# What the antitoxin surface asks of a two-helix face

Our target is the antitoxin component of a toxin-antitoxin system from Microvirgula, possibly one domain of it.

Target sequence: MVDDVLLNKVATIERCVGRAREEYAAAGAGFDTDYTRQDAAVLNIQRACEAALDAGHHLIRRERLGIPQSARDVFTLLAQAEWLETGLAGKLKRMVGFRNLAAHDYQSLLVPITINIITLHLDDFLQFTAALLAHATDNEKQKGPVTKTRPDA

Starting binder: SAEEEEENAKALAEVEELVEKLELDDDLQFIYEFIIDMASRENLTEEQKDTYRAILHKFLELLQRKYAASQ

Structure prediction before any mutation:
Amino acid sequence: MVDDVLLNKVATIERCVGRAREEYAAAGAGFDTDYTRQDAAVLNIQRACEAALDAGHHLIRRERLGIPQSARDVFTLLAQAEWLETGLAGKLKRMVGFRNLAAHDYQSLLVPITINIITLHLDDFLQFTAALLAHATDNEKQKGPVTKTRPDA
Amino acid sequence: SAEEEEENAKALAEVEELVEKLELDDDLQFIYEFIIDMASRENLTEEQKDTYRAILHKFLELLQRKYAASQ
């Protein structure tokens, strides 16, 4: 059976990564002063983080990998189950911290960190979606095309 | 420049010292780990180096204010 929840989260992550790249590229050298494109890039990185966490929680429940104690623990559990390499899990654990960065106390850091994520770390999300897809199709392969009602004799 | 790299190294050392003195919440821990990741990288472009410098020095200022407030 195909895991439509997982596939939907993968699609969301990949779309958000693409949108963040588009906004940065379109602003070019003016990104530091293009507040509308900054907001769009930030929003899409935040959405990618949330979708990655949602996908991770979904997999943890589906595969009974334990009970995460925090958002960062989601990626630790996936690495312990060998769904992710530990290096990638560490990168994703750091990345989910971005969700709160727009909080008022850290506003002066938001733009430079956003630039750094776009230029250095968006591929981490795509490595994550590749890992998810490898497990979604393989784990569901045995009964993937079968619906709840079997039409055959 | 070499002068900028020396200033960054001094700032990083001061950040590391303050991190040991403070209890970082999750947001501060994220920024610190992000800085350490950038500091460990070789072959950053000039734009990426400028971004690293901006993040590092703004974070140092933030930690200095938090430490002063905690005294």

Everything that follows, structures and outcomes alike, is computed by a structural model; it is plausible, but nobody has measured it.

## The third helix meets the target

We begin on the binder's third helix with glutamate 47 to asparagine. This variant is inferior by the score, and the starting design stays the current lead. In the lead, Glu47 hydrogen-bonds to the target's Tyr24. Asn47 makes no steady contact, and elsewhere the binder's Asp37 loses its hydrogen bond to the target's His121. Asparagine is shorter than glutamate, so it may reach Tyr24 less dependably.

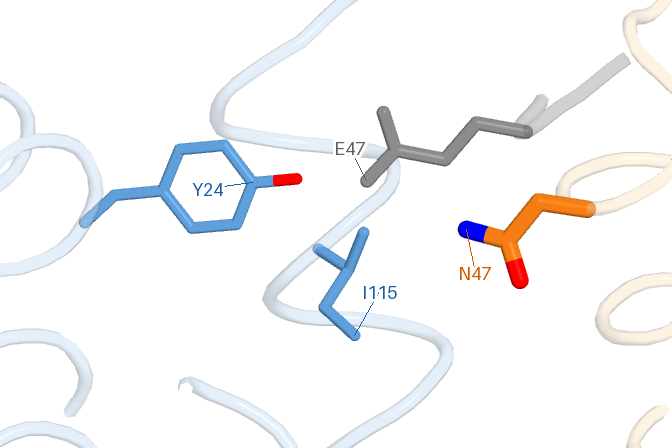
Glutamate 47 to asparagine, with the old side chain in gray, the new one in orange, and target residues Tyr24 and Ile115 in blue. These views use one predicted model apiece and draw its polar contacts as dashes; the text follows the consensus of the predictions, so the two can differ.

Further along the same helix, the next replacement is isoleucine 55 to phenylalanine. It too is inferior by the score and is not kept. Both side chains press against the target's Pro112, Ile113 and Asn116, so the direct contacts survive. Around them, though, binder residues Ile31, Phe34 and Lys58 each give up a neighbor, while Phe34 and Met38 each find a new one. Perhaps the bulkier aromatic ring disturbs the surrounding packing.

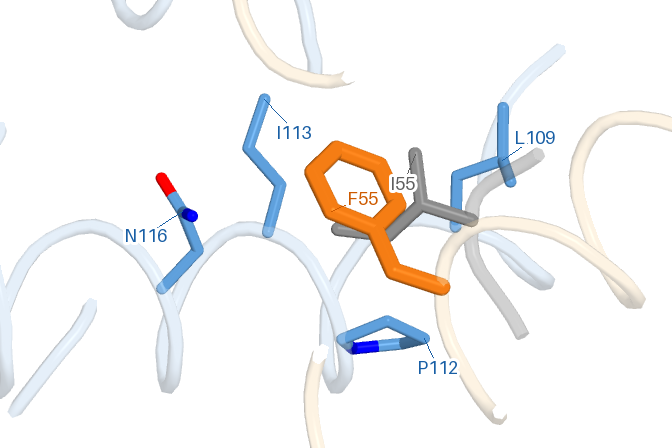
Isoleucine 55 to phenylalanine, beside target residues Leu109, Pro112, Ile113 and Asn116.

Now take lysine 58 to histidine, one turn or so further on. The score barely distinguishes this variant from the current lead, which stays in place. Lys58 lies against Ser108, Leu109 and Pro112 of the target; His58 keeps the first two and lets go of Pro112, which the binder's Ala54 now touches instead. A lysine's long chain and a histidine's ring can both rest on a mixed surface like this, which may be why so little changes.

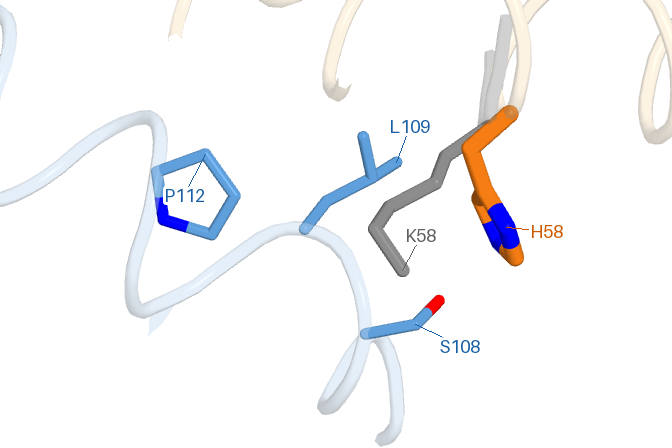
Lysine 58 to histidine, beside target residues Ser108, Leu109 and Pro112.

Threonine 51 to valine comes next, in the middle of the helix. This variant is superior by the score, and Val51 is carried forward in a new current lead. The residue touches the same target trio before and after: Pro112, Ile115 and Asn116. What differs is the chemistry, since valine swaps threonine's hydroxyl for a methyl group, and that probably suits the greasy proline and isoleucine better. The gain comes despite two losses elsewhere: Asp25's hydrogen bond to Tyr106 and Glu33's salt bridge with Arg72.

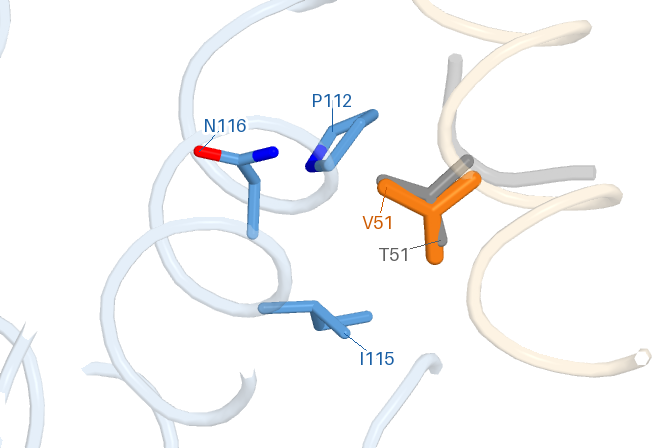
Threonine 51 to valine, beside target residues Pro112, Ile115 and Asn116.

Two replacements now arrive together: glutamate 47 to alanine and isoleucine 55 to lysine. The pair is far inferior by the score, and neither is kept. The model can no longer place this binder with confidence, so there are no new contacts to read. What is at stake is clear from the lead: Glu47's hydrogen bond to Tyr24, and Ile55's packing on Pro112 and Ile113. Alanine cannot make that side-chain hydrogen bond, and lysine brings a charge to a greasy spot. Either could plausibly hurt, but the pair doesn't tell us how to divide the blame.

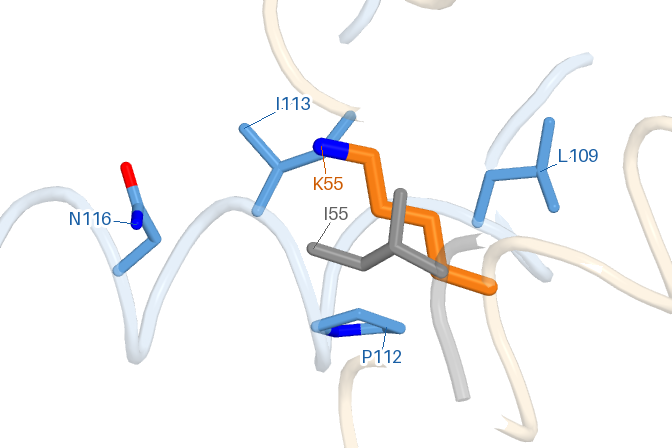
Isoleucine 55 to lysine, beside target residues Leu109, Pro112, Ile113 and Asn116.

## The second helix and the arginine 94 patch

We cross to the binder's second helix for phenylalanine 30 to leucine. The variant is superior by the score, and Leu30 joins Val51 in the current lead. Phe30 spreads over the target's Arg94, Gly97, Phe98, Leu101 and Ile113. Leu30 touches only Arg94, Gly97 and Leu101, so the direct contact list actually shrinks. Meanwhile the binder's Glu33 forms a salt bridge with Arg94. One reading is that a smaller, non-aromatic side chain leaves its neighbors freer to settle, though the contacts alone don't prove it.

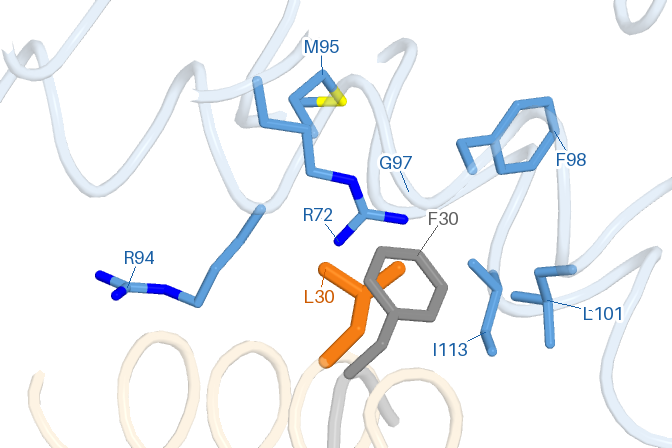
Phenylalanine 30 to leucine, beside target residues Arg72, Arg94, Met95, Gly97, Phe98, Leu101 and Ile113.

Staying at that position, leucine 30 goes to methionine while, on the third helix, glutamate 47 goes to asparagine again. Together they are superior by the score, and both are carried forward. Met30 keeps Leu30's contacts with Arg94, Gly97 and Leu101 and recovers Phe98. Asn47 this time holds the hydrogen bond to Tyr24 that it misses when tried in the starting design. Glu33's salt bridge with Arg94 disappears. Methionine's longer greasy chain may help by reaching Phe98, but no variant separates the two replacements, so the credit stays shared.

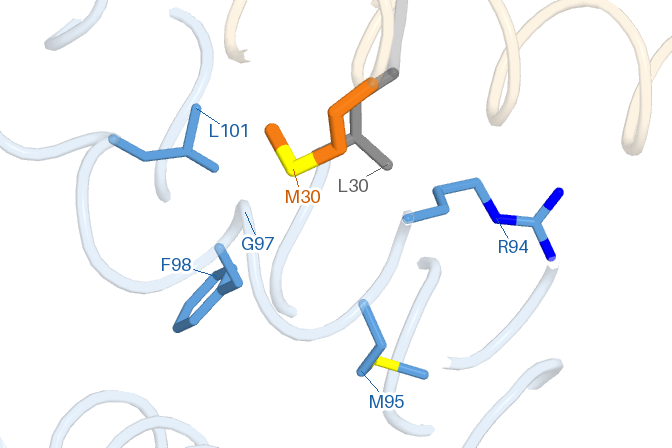
Leucine 30 to methionine, beside target residues Arg94, Met95, Gly97, Phe98 and Leu101.

Next door, isoleucine 31 is changed to tryptophan. This one is far inferior by the score, and Ile31 stays. In the current lead, Ile31 sits among four target residues, Leu101, Tyr106, Leu109 and Ile113. With Trp31 the model finds no arrangement it trusts. Tryptophan is greasy too, so the likelier trouble is its size: a spot that accommodates isoleucine may have no room for it.

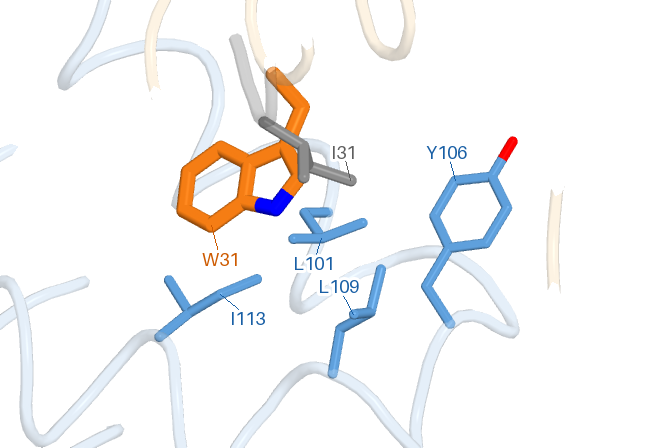
Isoleucine 31 to tryptophan, beside target residues Leu101, Tyr106, Leu109 and Ile113.

## Positions 58, 38 and 48

Back on the third helix, we try lysine 58 to asparagine. By the score it is roughly level with the current lead, so the lead doesn't change. Lys58 rests on the target's Ser108 and Leu109; Asn58 keeps only Leu109. The replacement removes a positive charge and much of the side chain's length, yet the prediction hardly responds. That suggests this position contributes modestly, in line with the histidine result.

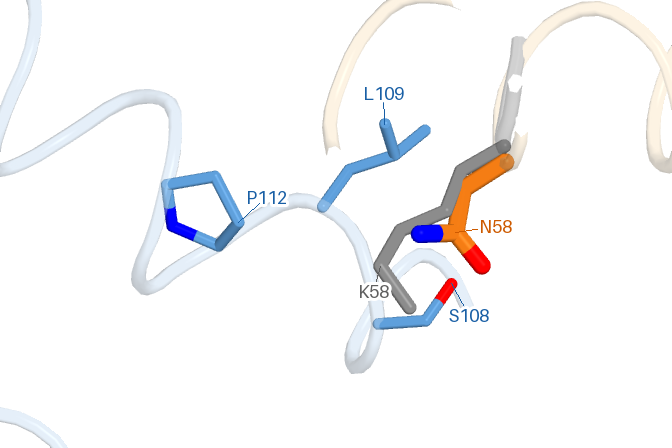
Lysine 58 to asparagine, beside target residues Ser108, Leu109 and Pro112.

The same lysine 58 to asparagine now appears alongside methionine 38 to leucine on the second helix. Again there is little to choose by the score, and neither replacement is adopted. Leu38 touches the target's Asn116 just as Met38 does. Asn58 now both packs on Ser108 and Leu109 and hydrogen-bonds to Ser108. Elsewhere, Ile31 loses Leu101 and Gln48 loses Thr119. A new hydrogen bond set against lost packing could plausibly come out even.

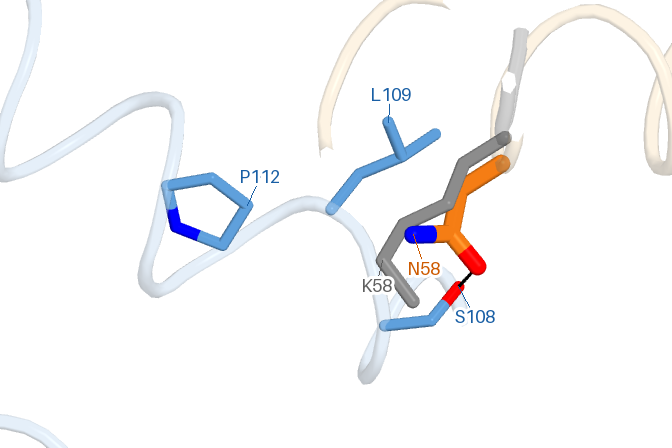
Lysine 58 to asparagine, made together with methionine 38 to leucine, beside target residues Ser108, Leu109 and Pro112.

Glutamine 48 to methionine tests the start of the third helix. It scores about the same as the current lead, and Gln48 remains. The glutamine side chain hydrogen-bonds to the backbone of the target's Thr119 and packs on Thr119 and Leu120. Met48 cannot make that hydrogen bond, but it keeps both packing contacts and adds Asn116, while the binder's Val51 loses its own touch on Asn116. It looks like a trade of polar contact for greasy contact, with no clear profit.

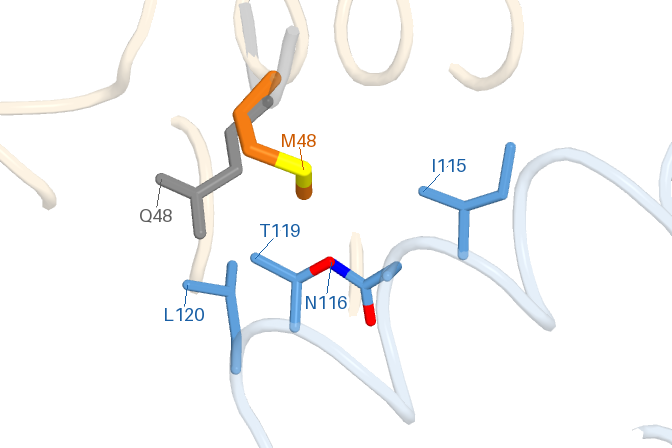
Glutamine 48 to methionine, beside target residues Ile115, Asn116, Thr119 and Leu120.

## Along the second helix again

Near the start of the second helix, leucine 28 is replaced by glutamine. The variant is far inferior by the score and is dropped. Oddly, the contact list hardly shows why: Leu28 packs on the target's Tyr106, and so does Gln28, while Asp37 even gains packing on Arg94. The inference has to rest on polarity. Glutamine is a poorer partner than leucine for a greasy contact with an aromatic ring.

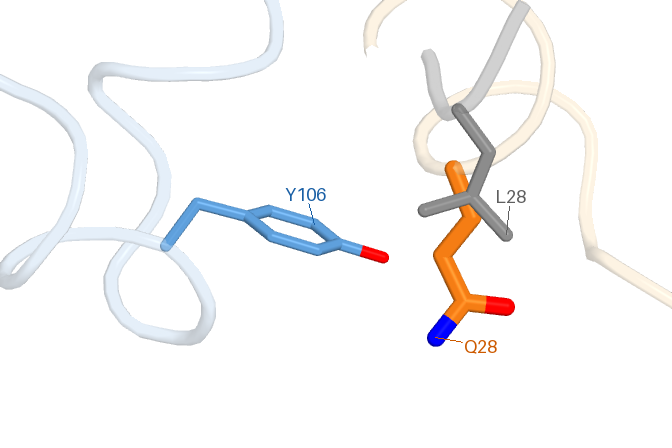
Leucine 28 to glutamine, beside target residue Tyr106.

Another pair follows: phenylalanine 34 to tryptophan on the second helix, with asparagine 47 returning to glutamate on the third. The result is far inferior by the score, and the lead keeps Phe34 and Asn47. Phe34 packs on the target's Arg94, Ile113, Ile117 and His121. Trp34 exchanges His121 for Phe98, and the binder's Asp37 loses its hydrogen bond to His121. Glu47 still hydrogen-bonds to Tyr24, as Asn47 does. The larger tryptophan may be crowding this end of the site, but the two changes are not tested apart.

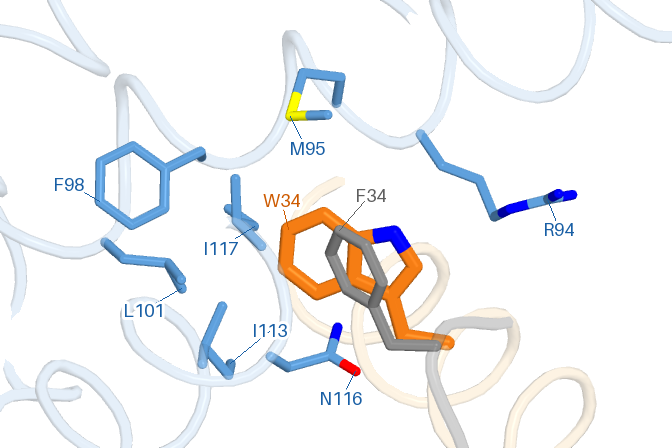
Phenylalanine 34 to tryptophan, beside target residues Arg94, Met95, Phe98, Leu101, Ile113, Asn116 and Ile117.

What if position 30 carries a charge? Methionine 30 to glutamate is far inferior by the score, so Met30 stays. On paper the replacement has something to offer: Glu30 forms a salt bridge with the target's Arg72 and still packs on Arg94. The price is every contact Met30 has with Gly97, Phe98 and Leu101. Losing that greasy packing probably costs more than the new charge pair returns.

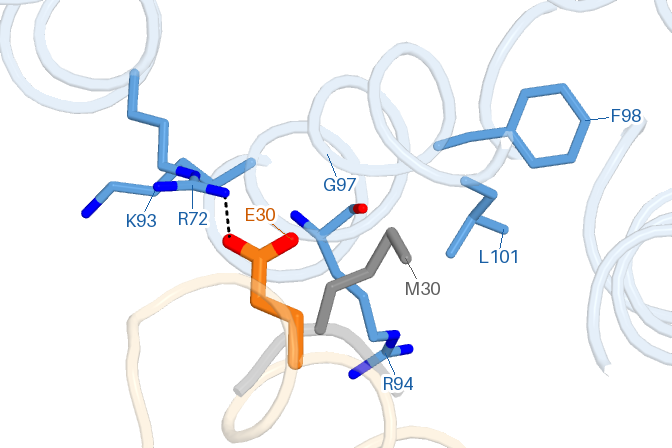
Methionine 30 to glutamate, beside target residues Arg72, Lys93, Arg94, Gly97, Phe98 and Leu101.

Methionine 38 to leucine now gets a trial on its own. The score is nearly unchanged, and the lead keeps Met38. Both side chains pack on the target's Asn116; the only other difference is that Gln48 stops packing on Thr119. Leucine and methionine are both greasy and similar in size, so near-equivalence here is no surprise.

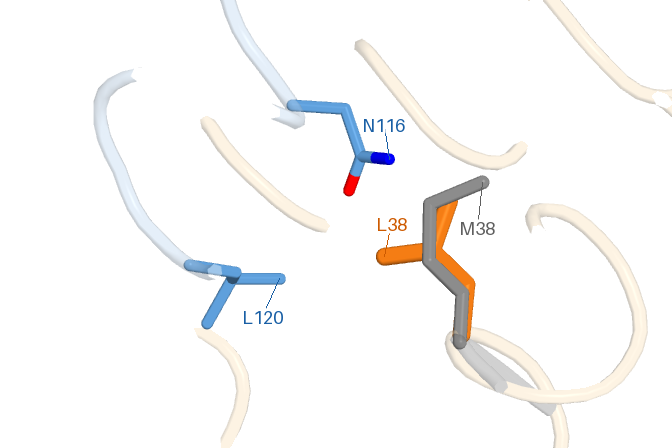
Methionine 38 to leucine, beside target residues Asn116 and Leu120.

One residue earlier, aspartate 37 is changed to serine. This variant is far inferior by the score, and Asp37 is retained. Asp37 hydrogen-bonds to the target's His121, whereas Ser37 has only a glancing contact with it. Serine is smaller and carries no negative charge, so it is probably a weaker partner for the histidine, in a neighborhood that also includes the positive Arg94.

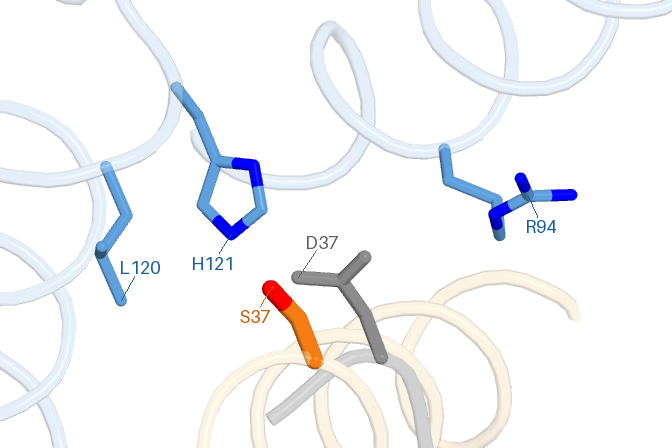
Aspartate 37 to serine, beside target residues Arg94, Leu120 and His121.

## Around tyrosine 106 and arginine 94

Far along the third helix, leucine 62 becomes isoleucine. The score sees practically no difference, and Leu62 stays in the lead. Either residue packs on the target's Tyr106, and no other contact changes. These two side chains have the same atoms in a different branching pattern, so the greasy character that meets the tyrosine is preserved.

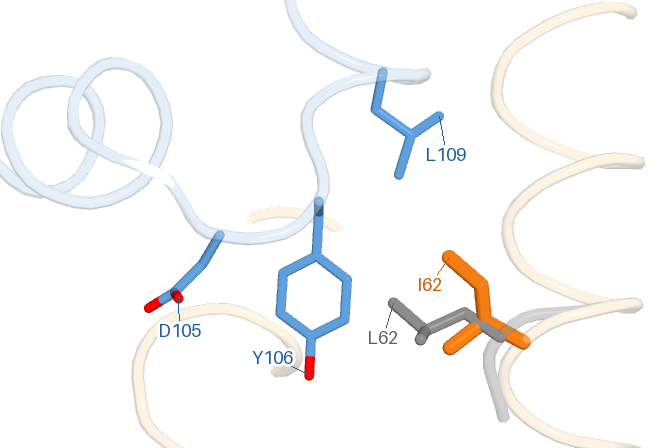
Leucine 62 to isoleucine, beside target residues Asp105, Tyr106 and Leu109.

Position 28 faces that same tyrosine from the second helix, and here leucine 28 goes to glutamate. The variant is inferior by the score, and Leu28 holds its place. Glu28 continues to pack on Tyr106 and adds a hydrogen bond to it, yet the prediction still falls. As with glutamine, the likely cost is putting a polar side chain where a greasy one serves better.

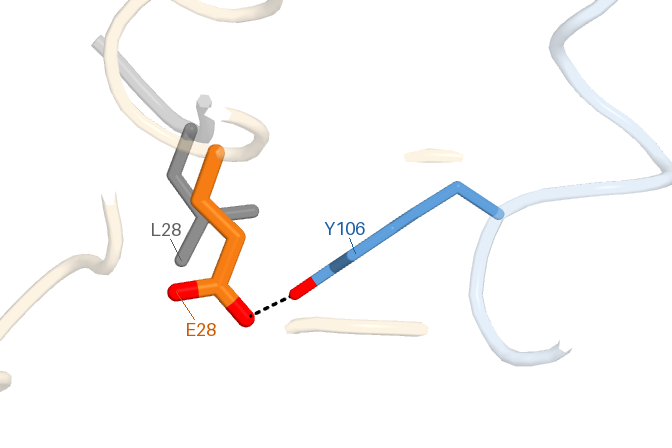
Leucine 28 to glutamate, beside target residue Tyr106.

Finally for this helix, glutamate 33 to aspartate. It comes out about even by the score, so the lead is unchanged. Glu33 packs on the target's Arg94, and Asp33 does the same. The negative charge is kept and only a little length is lost, which may explain the indifference.

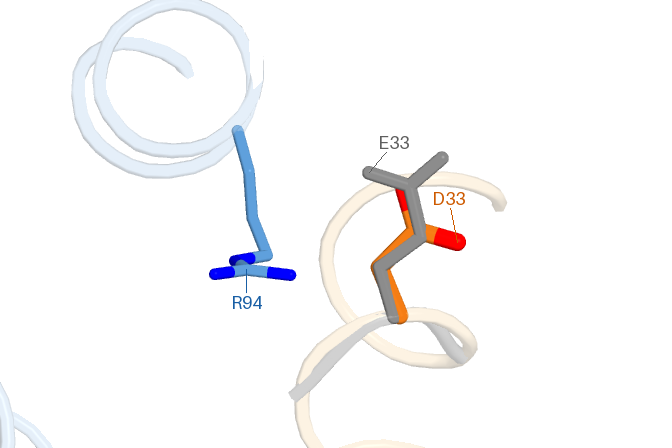
Glutamate 33 to aspartate, beside target residue Arg94.

## The design that emerges

The overall best is therefore the lead carrying methionine 30, asparagine 47 and valine 51. It is far superior to the starting design by the score, and the model is confident of its predicted interface.

Final binder: SAEEEEENAKALAEVEELVEKLELDDDLQMIYEFIIDMASRENLTENQKDVYRAILHKFLELLQRKYAASQ

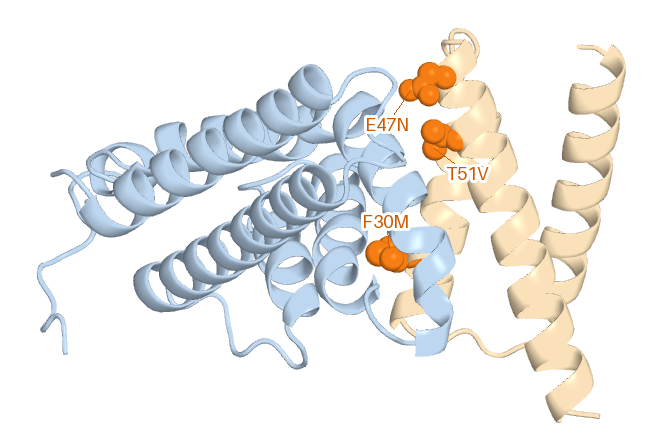
The whole final complex, with the target in pale blue, the binder in pale orange, and the side chains that differ from the start as orange spheres.

## What this target wants from a binder

The predictions favor a greasy core shared by two binder helices. On the second helix, position 30 does best with a flexible, non-aromatic greasy side chain against Arg94, Gly97, Phe98 and Leu101: leucine improves on phenylalanine, and glutamate fails badly even with a salt bridge. Methionine's advantage over leucine is less certain, because it arrives with asparagine 47. Position 28 wants leucine against Tyr106, and both polar replacements lose ground. Position 31 suits isoleucine, and tryptophan looks too big. Phenylalanine 34 is worth keeping, although its only test is tied to a change at position 47.

On the third helix, valine at 51 is favored against Pro112 and Ile115, and isoleucine at 55 is better than phenylalanine. Lysine there also looks unwise, but it is tested only together with alanine 47.

Polar contacts matter at the edges. Aspartate 37, facing His121, appears important. At position 47, a side chain able to hydrogen-bond to Tyr24 seems useful, but asparagine's value depends on the design around it: it is inferior alone in the starting binder, yet part of a superior pair later.

Other positions are more forgiving. Glutamate or aspartate serves at 33, methionine or leucine at 38, glutamine or methionine at 48, and leucine or isoleucine at 62, while 58 accepts lysine, histidine or asparagine. The changes to avoid are polar or charged groups in the greasy core and oversized aromatics where space seems tight. A new hydrogen bond or salt bridge, the predictions suggest, does not by itself repay lost greasy character.